Client: One residue stands out at this site: an arginine on a target helix, with a lysine right beside it. The target is a bacteriocin-protection protein of the YdeI/OmpD-associated family from Owenweeksia hongkongensis, and the binder is a 90-residue minibinder.
Target sequence: MFHYPHMDIPFEIADALLGESNQVRVIMYLENGAKLHRALKRTKNGETRIALGKSTLKQAKINPDLELSLYLEIDETEFGFEMPEELAEVMRQDPEGDKAFRELKPGLQRSFLHYIVSAKTVDTRIKRSLKLIDNLKQGIISAGTHRQG
Starting binder: ELEVIVLMYDEDDGIFLFQVDDRYFLAEYNAETGKASVIAVYDADGEEEADEEYIIRATIIGTDENGNPEFEVEVEGADDFEEFEEFEEQ

In silico complex, binder last:
Amino acid sequence: MFHYPHMDIPFEIADALLGESNQVRVIMYLENGAKLHRALKRTKNGETRIALGKSTLKQAKINPDLELSLYLEIDETEFGFEMPEELAEVMRQDPEGDKAFRELKPGLQRSFLHYIVSAKTVDTRIKRSLKLIDNLKQGIISAGTHRQG
Amino acid sequence: ELEVIVLMYDEDDGIFLFQVDDRYFLAEYNAETGKASVIAVYDADGEEEADEEYIIRATIIGTDENGNPEFEVEVEGADDFEEFEEFEEQ
Repeated sequence: MFHYPHMDIPFEIADALLGESNQVRVIMYLENGAKLHRALKRTKNGETRIALGKSTLKQAKINPDLELSLYLEIDETEFGFEMPEELAEVMRQDPEGDKAFRELKPGLQRSFLHYIVSAKTVDTRIKRSLKLIDNLKQGIISAGTHRQG
Repeated sequence: ELEVIVLMYDEDDGIFLFQVDDRYFLAEYNAETGKASVIAVYDADGEEEADEEYIIRATIIGTDENGNPEFEVEVEGADDFEEFEEFEEQ
């Protein structure tokens, strides 16, 4: 198993964000313009870090061997991730869909939000938002190989 | 043995979201190579996992009743890698 890089956060900055907690969601603003929603964590050894996987380093153009200037703030978003306007509008107009989304586990919520946000065009984000909400209302969470029997 | 569930797929840009056990993988699929690049991995509690490099292979094996592609997906962790060590020299 390869160990992906993580970014150690100076204790004073991390402690101010974490308080007595061992993790908090933050938004990272990088000087190169990248914006990342991540968890800031305190390890069992007292280290304070943000996990950055190999794919994230590549996409954000982060060289782990260099010092990195960044700004952190607490992530106050409702779901711990960016809410695309397109999904927000679909949920506003569809209370049943809104309820179905809010009942999902946090990991599933965030992964769906990320899936929608990864689209580069409004039309694609609308398409993804409508399909997601329709699937949730019908109890269908699969686009692939197996259905629950 | 792991069960893989494809949750969402967008054929226009190759982005798909799938679940393996209690983890959710967002990835970009390249139909020419059958490989996918991991964008993010989430656990059930919403924590991003970044400790592992995953190699994902996916093959379209058919079309379901609704016209959606059916996938066979293999997920390999980096610790499978005698082969991975060899190609680090590229």
That arginine is R128. What meets it at the outset?

Consultant: The binder's D10, on its first strand, forms salt bridges with the target's K127 and R128. D12 and D13, in the next loop, add one each, to K127 and R128 respectively. Nearby, binder residues M8, L17 and L26 cover the target's F112, H114 and Y115, while loop glutamates E47 and E48 reach K41 and R25. Structures and outcomes alike are computed predictions, judged at the binding interface, not measurements. Each round mutates the current template, and only a higher-ranking design replaces it.

Client: The first round combines L26A, A44W and E88M. How does it fare?

Consultant: It ranks far lower, so the template stays. On strand 3, L26 rests against the target's H114 and Y115; A26 reaches neither. In a loop, W44 gains K105 and keeps the backbone pairing with G107. Residue 88 has no lasting contact either way. The lost leucine surface probably matters, though the round doesn't isolate it.

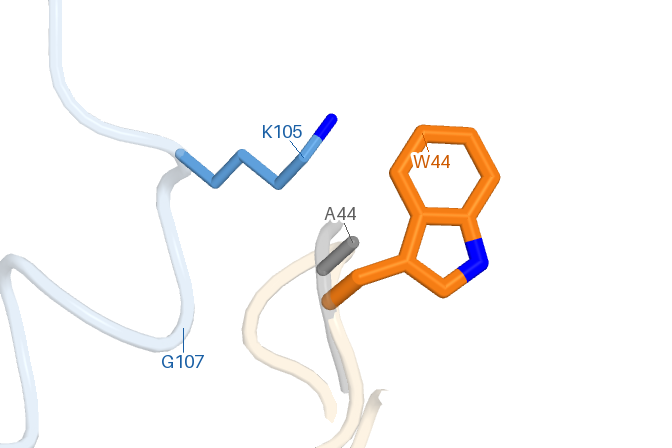
A44W, with the old side chain in gray, the new one in orange and target residues K105 and G107 in blue. Only one of the repeated predictions is pictured each time, with dashes for its possible hydrogen bonds; the text follows the consensus of the predictions, so the two can differ.

Client: Now A44E, A50E and E52Q, all in loops.

Consultant: Computed binding holds level, and the template is unchanged. E50 gains a salt bridge with the target's R38 and hydrogen bonds to T56 and the backbone of G53, where A50 only grazes the surface. E44 keeps the G107 backbone pairing, and Q52 loses a faint touch on Y4. The contacts don't show why E50's additions bring no gain.

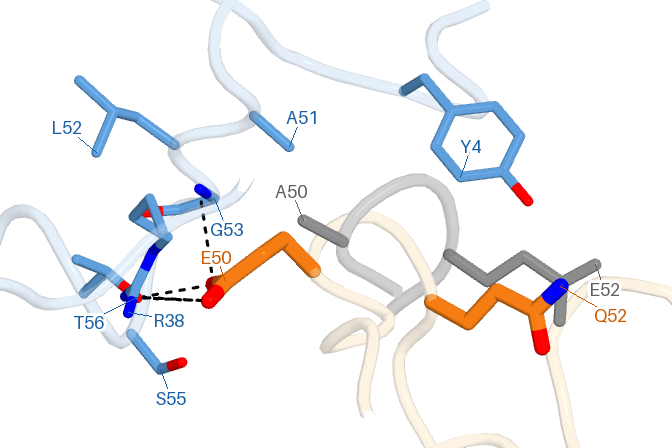
A50E and E52Q, with target residues including R38, G53, T56 and Y4.

Client: What about D10Y, L17A and D43E?

Consultant: This round is predicted to be very harmful, and the template stands. Y10 gives up both salt bridges, keeping a hydrogen bond to K127 and leaning on T124 and K127. On strand 2, L17 covers the target's S111 and F112, but A17 reaches nothing. E43 grazes G107 just as D43 does. Lost charge pairing and lost greasy surface are both plausible causes.

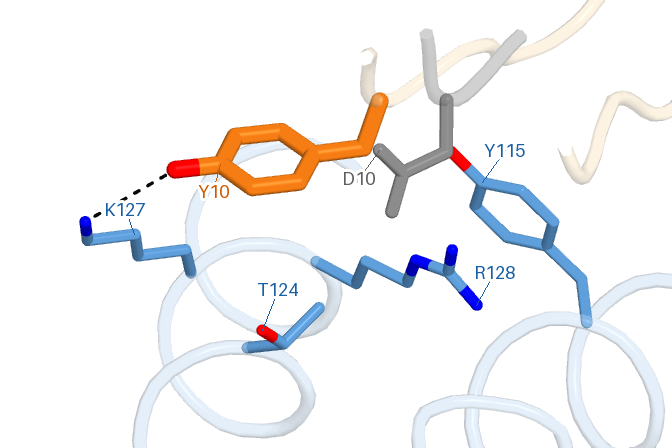
D10Y, with target residues Y115, T124, K127 and R128.

Client: And D45N, A50E and E53Y?

Consultant: No real change in rank; the template remains. N45 keeps D45's light touch on P106, G107 and R110, and E50 now only brushes P5. Y53 drops E53's salt bridge with the target's K54. That loss looks tolerable in this company, perhaps because K54 sits at the edge of the contacts.

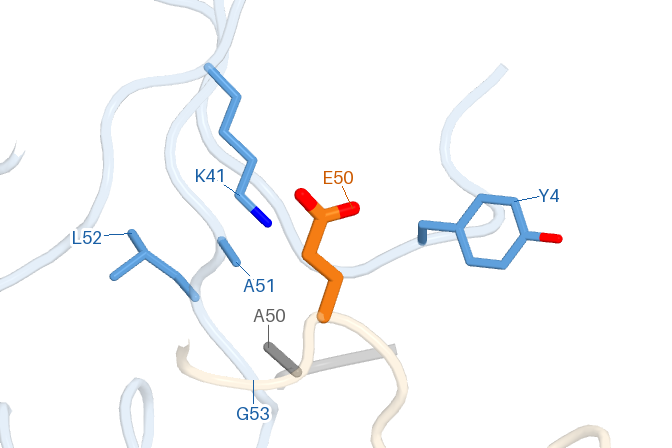
A50E, with target residues including Y4, K41 and G53.

Client: Next, L7E, E47K and E88Q.

Consultant: The modelled interaction gets far weaker, with the binder settling in a different place, so the template holds. L7, on strand 1, rests on the target's I141; E7 finds no partner. K47 loses E47's salt bridge with K41, and would bring like charge towards it. Q88 is as idle as E88. Either of the first two mutations could plausibly disturb the fit.

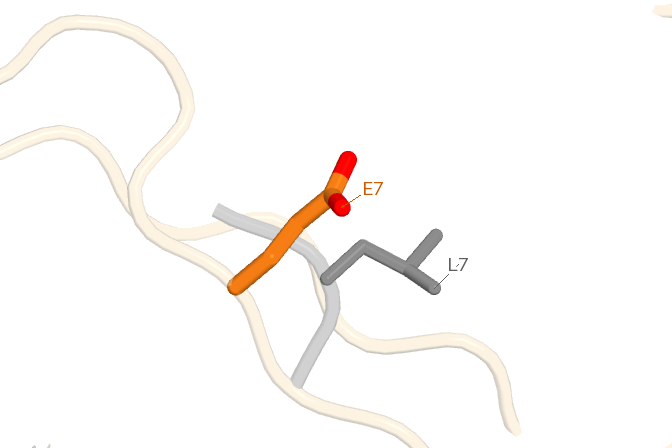
L7E, with the old binder laid onto the new pose and no target residue close enough to draw.

Client: Then L26K, Y42W and P69V.

Consultant: This one ranks lower, and the template is kept. K26 trades L26's cover of Y115 for hydrogen bonds to the target's H114 and S118. On strand 4, W42 still meets S111 and H114 but loses R110 and the hydrogen bond to H114. V69 gives up a faint touch on A143 and G144. A charged lysine probably suits this partly greasy spot less well than leucine.

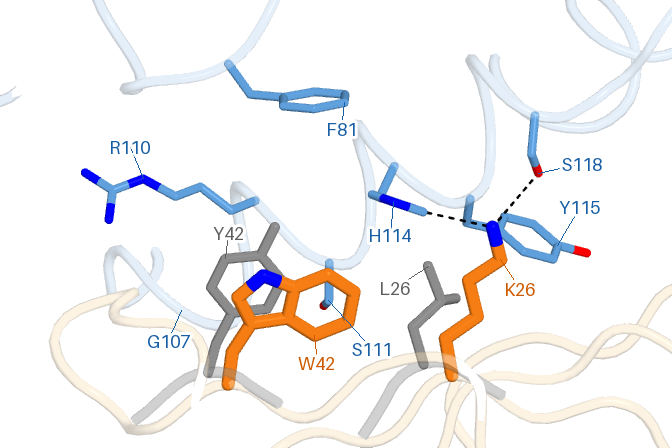
L26K and Y42W, with target residues including R110, S111, H114 and Y115.

Client: A loop stretch changes next: E47D, E48P and E49I.

Consultant: Computed binding goes up, and all three mutations enter the template. D47 swaps the K41 salt bridge for one with the target's R25, and its side chain bonds to the backbone of A39. P48 loses E48's salt bridge with R25 but touches R38 and H114. I49 only grazes G53. The binder shifts slightly, bringing L7 onto F112 and D45 into a salt bridge with K41. Acid facing a basic strand makes sense, but the three can't be ranked separately.

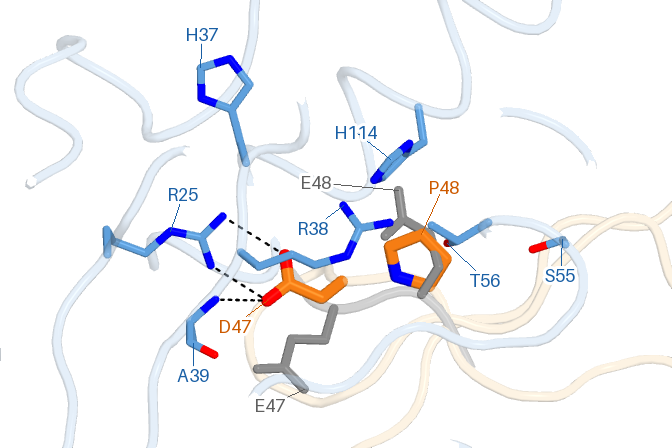
E47D and E48P, with the old binder laid onto the new pose and target residues including R25, R38, A39 and H114.

Client: On that template, Y24T, E72L and E74Y.

Consultant: The result ranks lower and is not carried forward. On strand 3, Y24 covers the target's G107, L108 and S111; T24 keeps only S111. Y74 gains Q148, and L72 grazes it. The smaller threonine probably leaves a gap that the new edge contacts don't repay.

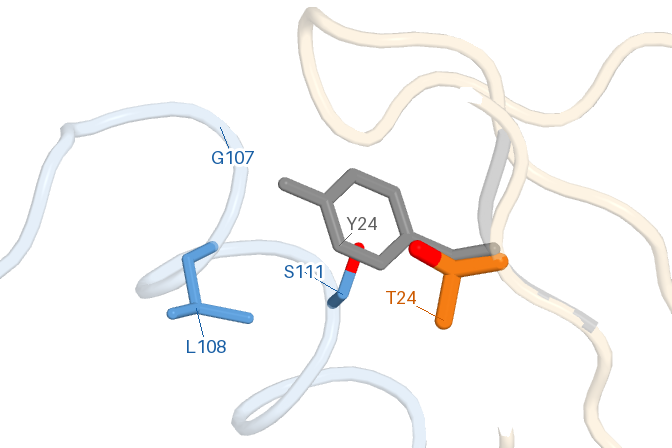
Y24T, with target residues G107, L108 and S111.

Client: D10L, I49V and E52P?

Consultant: Predicted to be harmful, by a wide margin; the template stays. L10 lies on the target's Y115 and K131 but cannot pair with K127 or R128. V49 loses the light touch on G53, and P52 loses K54. D13 picks up K127, yet that doesn't rescue the round. Missing charge at residue 10 is a likely contributor.

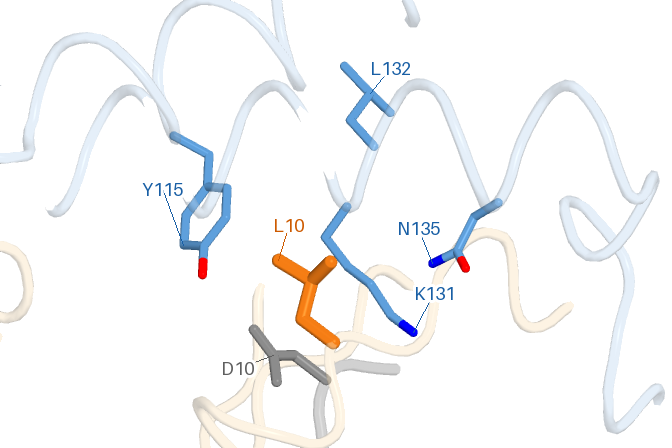
D10L, with the old binder laid onto the new pose and target residues Y115, K131, L132 and N135.

Client: What do E3D, L17V and E83R do?

Consultant: They rank far lower together, leaving the template as it is. V17 still meets the target's F112 but loses S111 and Y115. D3 swaps one glancing touch for another, and residue 83 is out of contact before and after. The binder also shifts, and L7 leaves F112. Valine's smaller side chain may fill this spot poorly.

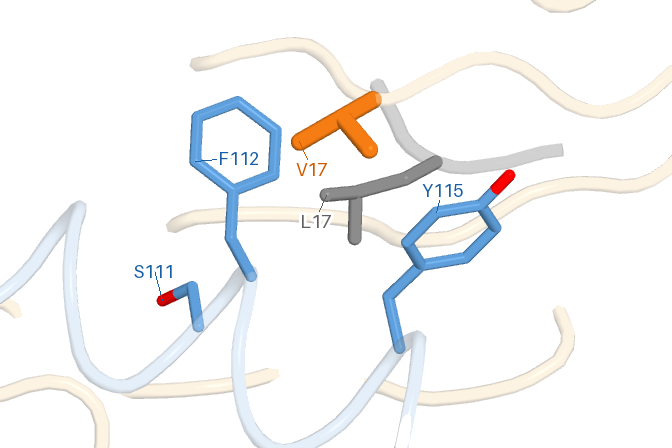
L17V, with target residues S111, F112 and Y115.

Client: Another set: D10S, Y42F and D43E.

Consultant: The modelled interaction becomes much weaker, so nothing carries over. S10 keeps a hydrogen bond to the target's R128 but no salt bridge to it or K127. F42 holds the same contact with H114 as Y42, and E43 exchanges a graze of K41 for one of Y4. Serine's lack of charge is the likeliest reason.

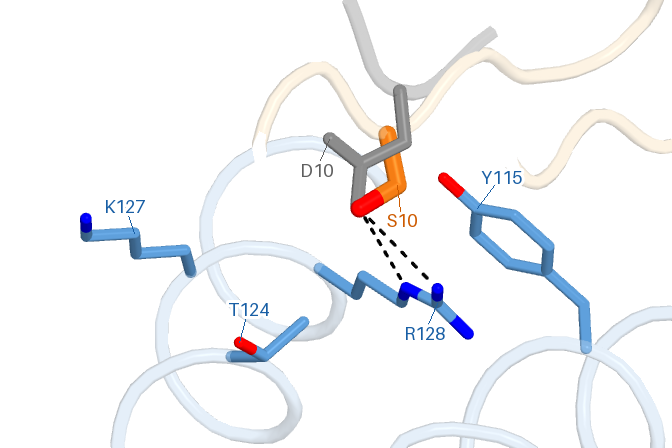
D10S, with target residues Y115, T124, K127 and R128.

Client: And D13E, Y24F and I49E?

Consultant: Computed binding drops, and the template persists. E13 merely brushes the target's R128, losing D13's salt bridge. F24 keeps all of Y24's contacts, while E49 gains Y4. The lost salt bridge may matter; the listed contacts show no cost for Y24F.

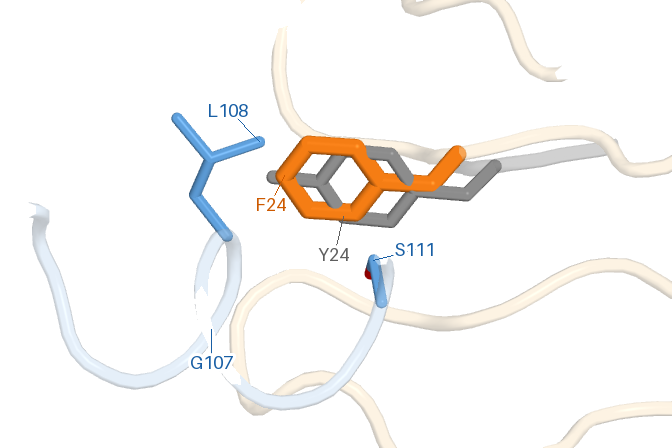
Y24F, with target residues G107, L108 and S111.

Client: How about I15E, Y42L and A50E?

Consultant: Harmless overall, but no improvement, so the template keeps its place. On strand 2, E15 adds a salt bridge with the target's R128 and a hydrogen bond to S118, giving up I15's contact with Y115. L42 keeps H114 and gains S111. E50 bonds to T56 and to the backbone from G53 through T56. Why so many new polar contacts yield no gain isn't clear from the model.

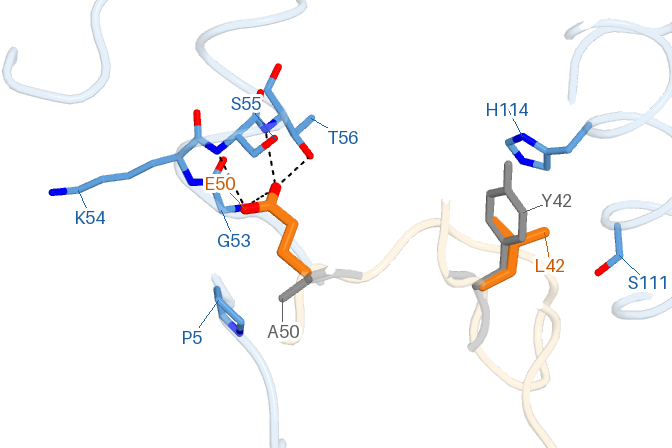
Y42L and A50E, with target residues including G53, T56, S111 and H114.

Client: I15Y, D45I and A50R come next.

Consultant: This round is predicted to be helpful, and its three mutations join the template. Y15 rests on the target's S118 and R128, losing Y115. I45 gives up D45's side-chain links to Q23 and K41 but keeps the backbone hydrogen bond to R110. R50 touches nothing lasting, while neighbouring D51 gains G53 and the backbone of K54. The contacts don't settle which mutation helps.

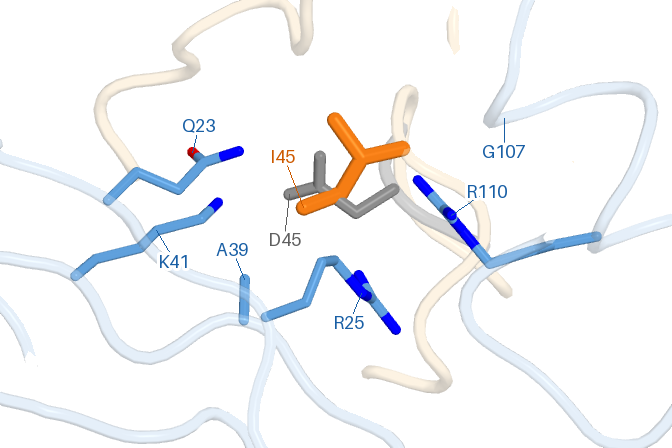
D45I, with target residues including Q23, K41 and R110.

Client: With those in place, Y42F, F81E and E86A?

Consultant: The design ranks lower, and the template is retained. F42 again keeps H114. The binder's F81 has no lasting target contact, nor does E81, and A86 loses only a graze of K41. Elsewhere, D51 loses its hold on the target's G53 and S55. The mutated residues' own contacts don't explain the drop.

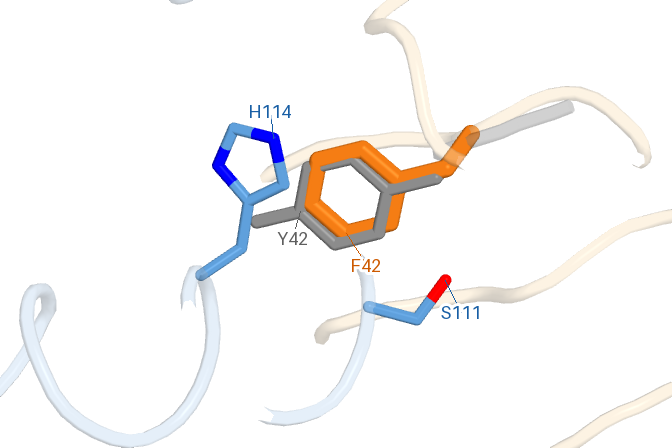
Y42F, with target residues S111 and H114.

Client: R23N, E82K and E85A?

Consultant: Again the predicted interaction weakens, and the template stays put. N23 loses R23's faint touch on the target's Y4; residues 82 and 85 touch nothing before or after. I49 also leaves Y4, and D51 loses G53 and K54. Making the binder less acidic may suit this lysine- and arginine-rich site poorly, even without direct contact.

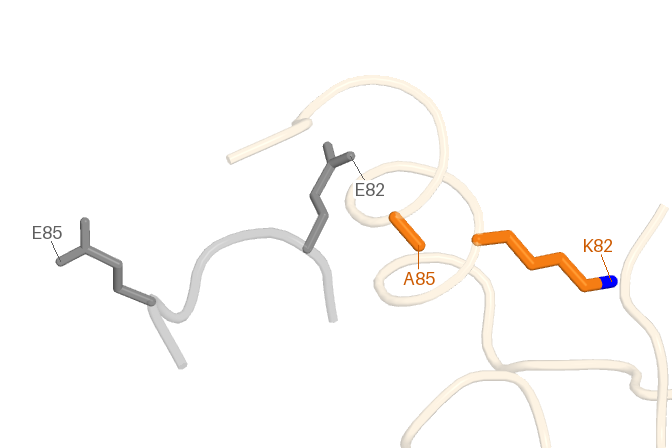
E82K and E85A, with the old binder laid onto the new pose and no target residue close enough to draw.

Client: And A44E, I49D and E89A?

Consultant: Computed binding falls sharply, so the template survives. E89, near the binder's end, meets the target's P106 and forms a salt bridge with R110; A89 does neither. D49 loses I49's cover of Y4, and E44 only grazes its surroundings. The binder shifts, and D10 loses some contacts. The missing salt bridge is a plausible part of the cost.

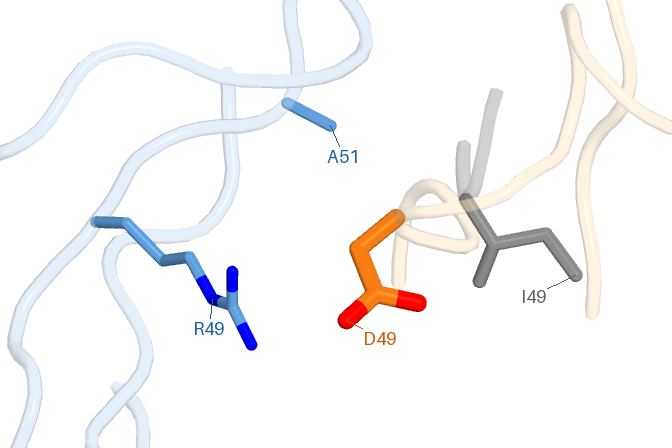
I49D, with the old binder laid onto the new pose and target residues R49 and A51.

Client: Where does that leave the design?

Consultant: The last round changes nothing, so the best design carries I15Y, D45I, E47D, E48P, E49I and A50R. It ranks far higher than the start, with a confidently predicted interface.
Final binder: ELEVIVLMYDEDDGYFLFQVDDRYFLAEYNAETGKASVIAVYDAIGDPIRDEEYIIRATIIGTDENGNPEFEVEVEGADDFEEFEEFEEQ

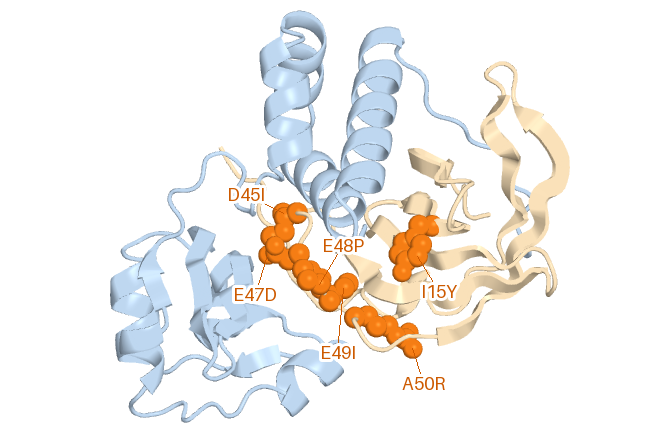
The whole final complex, with the target in pale blue, the binder in pale orange and the side chains that differ from the start as orange spheres.

Client: What does this target want from a binder?

Consultant: Acid opposite its basic residues, first of all. The predictions favor aspartate at 10, facing K127 and R128: tyrosine, leucine and serine there all sit in rounds that rank far lower, though never alone. D13 and E89 look worth keeping for R128 and R110, on thinner evidence. At 47, aspartate facing R25 arrives in a helpful round, while lysine appears in a very harmful one.

Next, full-sized greasy side chains over F112, H114 and Y115. Leucine is favored at 17 and 26, where every smaller or charged replacement tried belongs to a losing round, and L7 should probably stay greasy too. Tyrosine is the safer choice at 24. Position 42 is less clear, since leucine appears in a harmless round but tryptophan and phenylalanine in losing ones. Isoleucine at 49 outlasts valine, glutamate and aspartate, again always in mixed company.

Avoid trimming those leucines, putting charge among them, or stripping acid from the binder. And don't count hydrogen bonds as progress: glutamate at 50 gains several in two rounds, and neither ranks higher.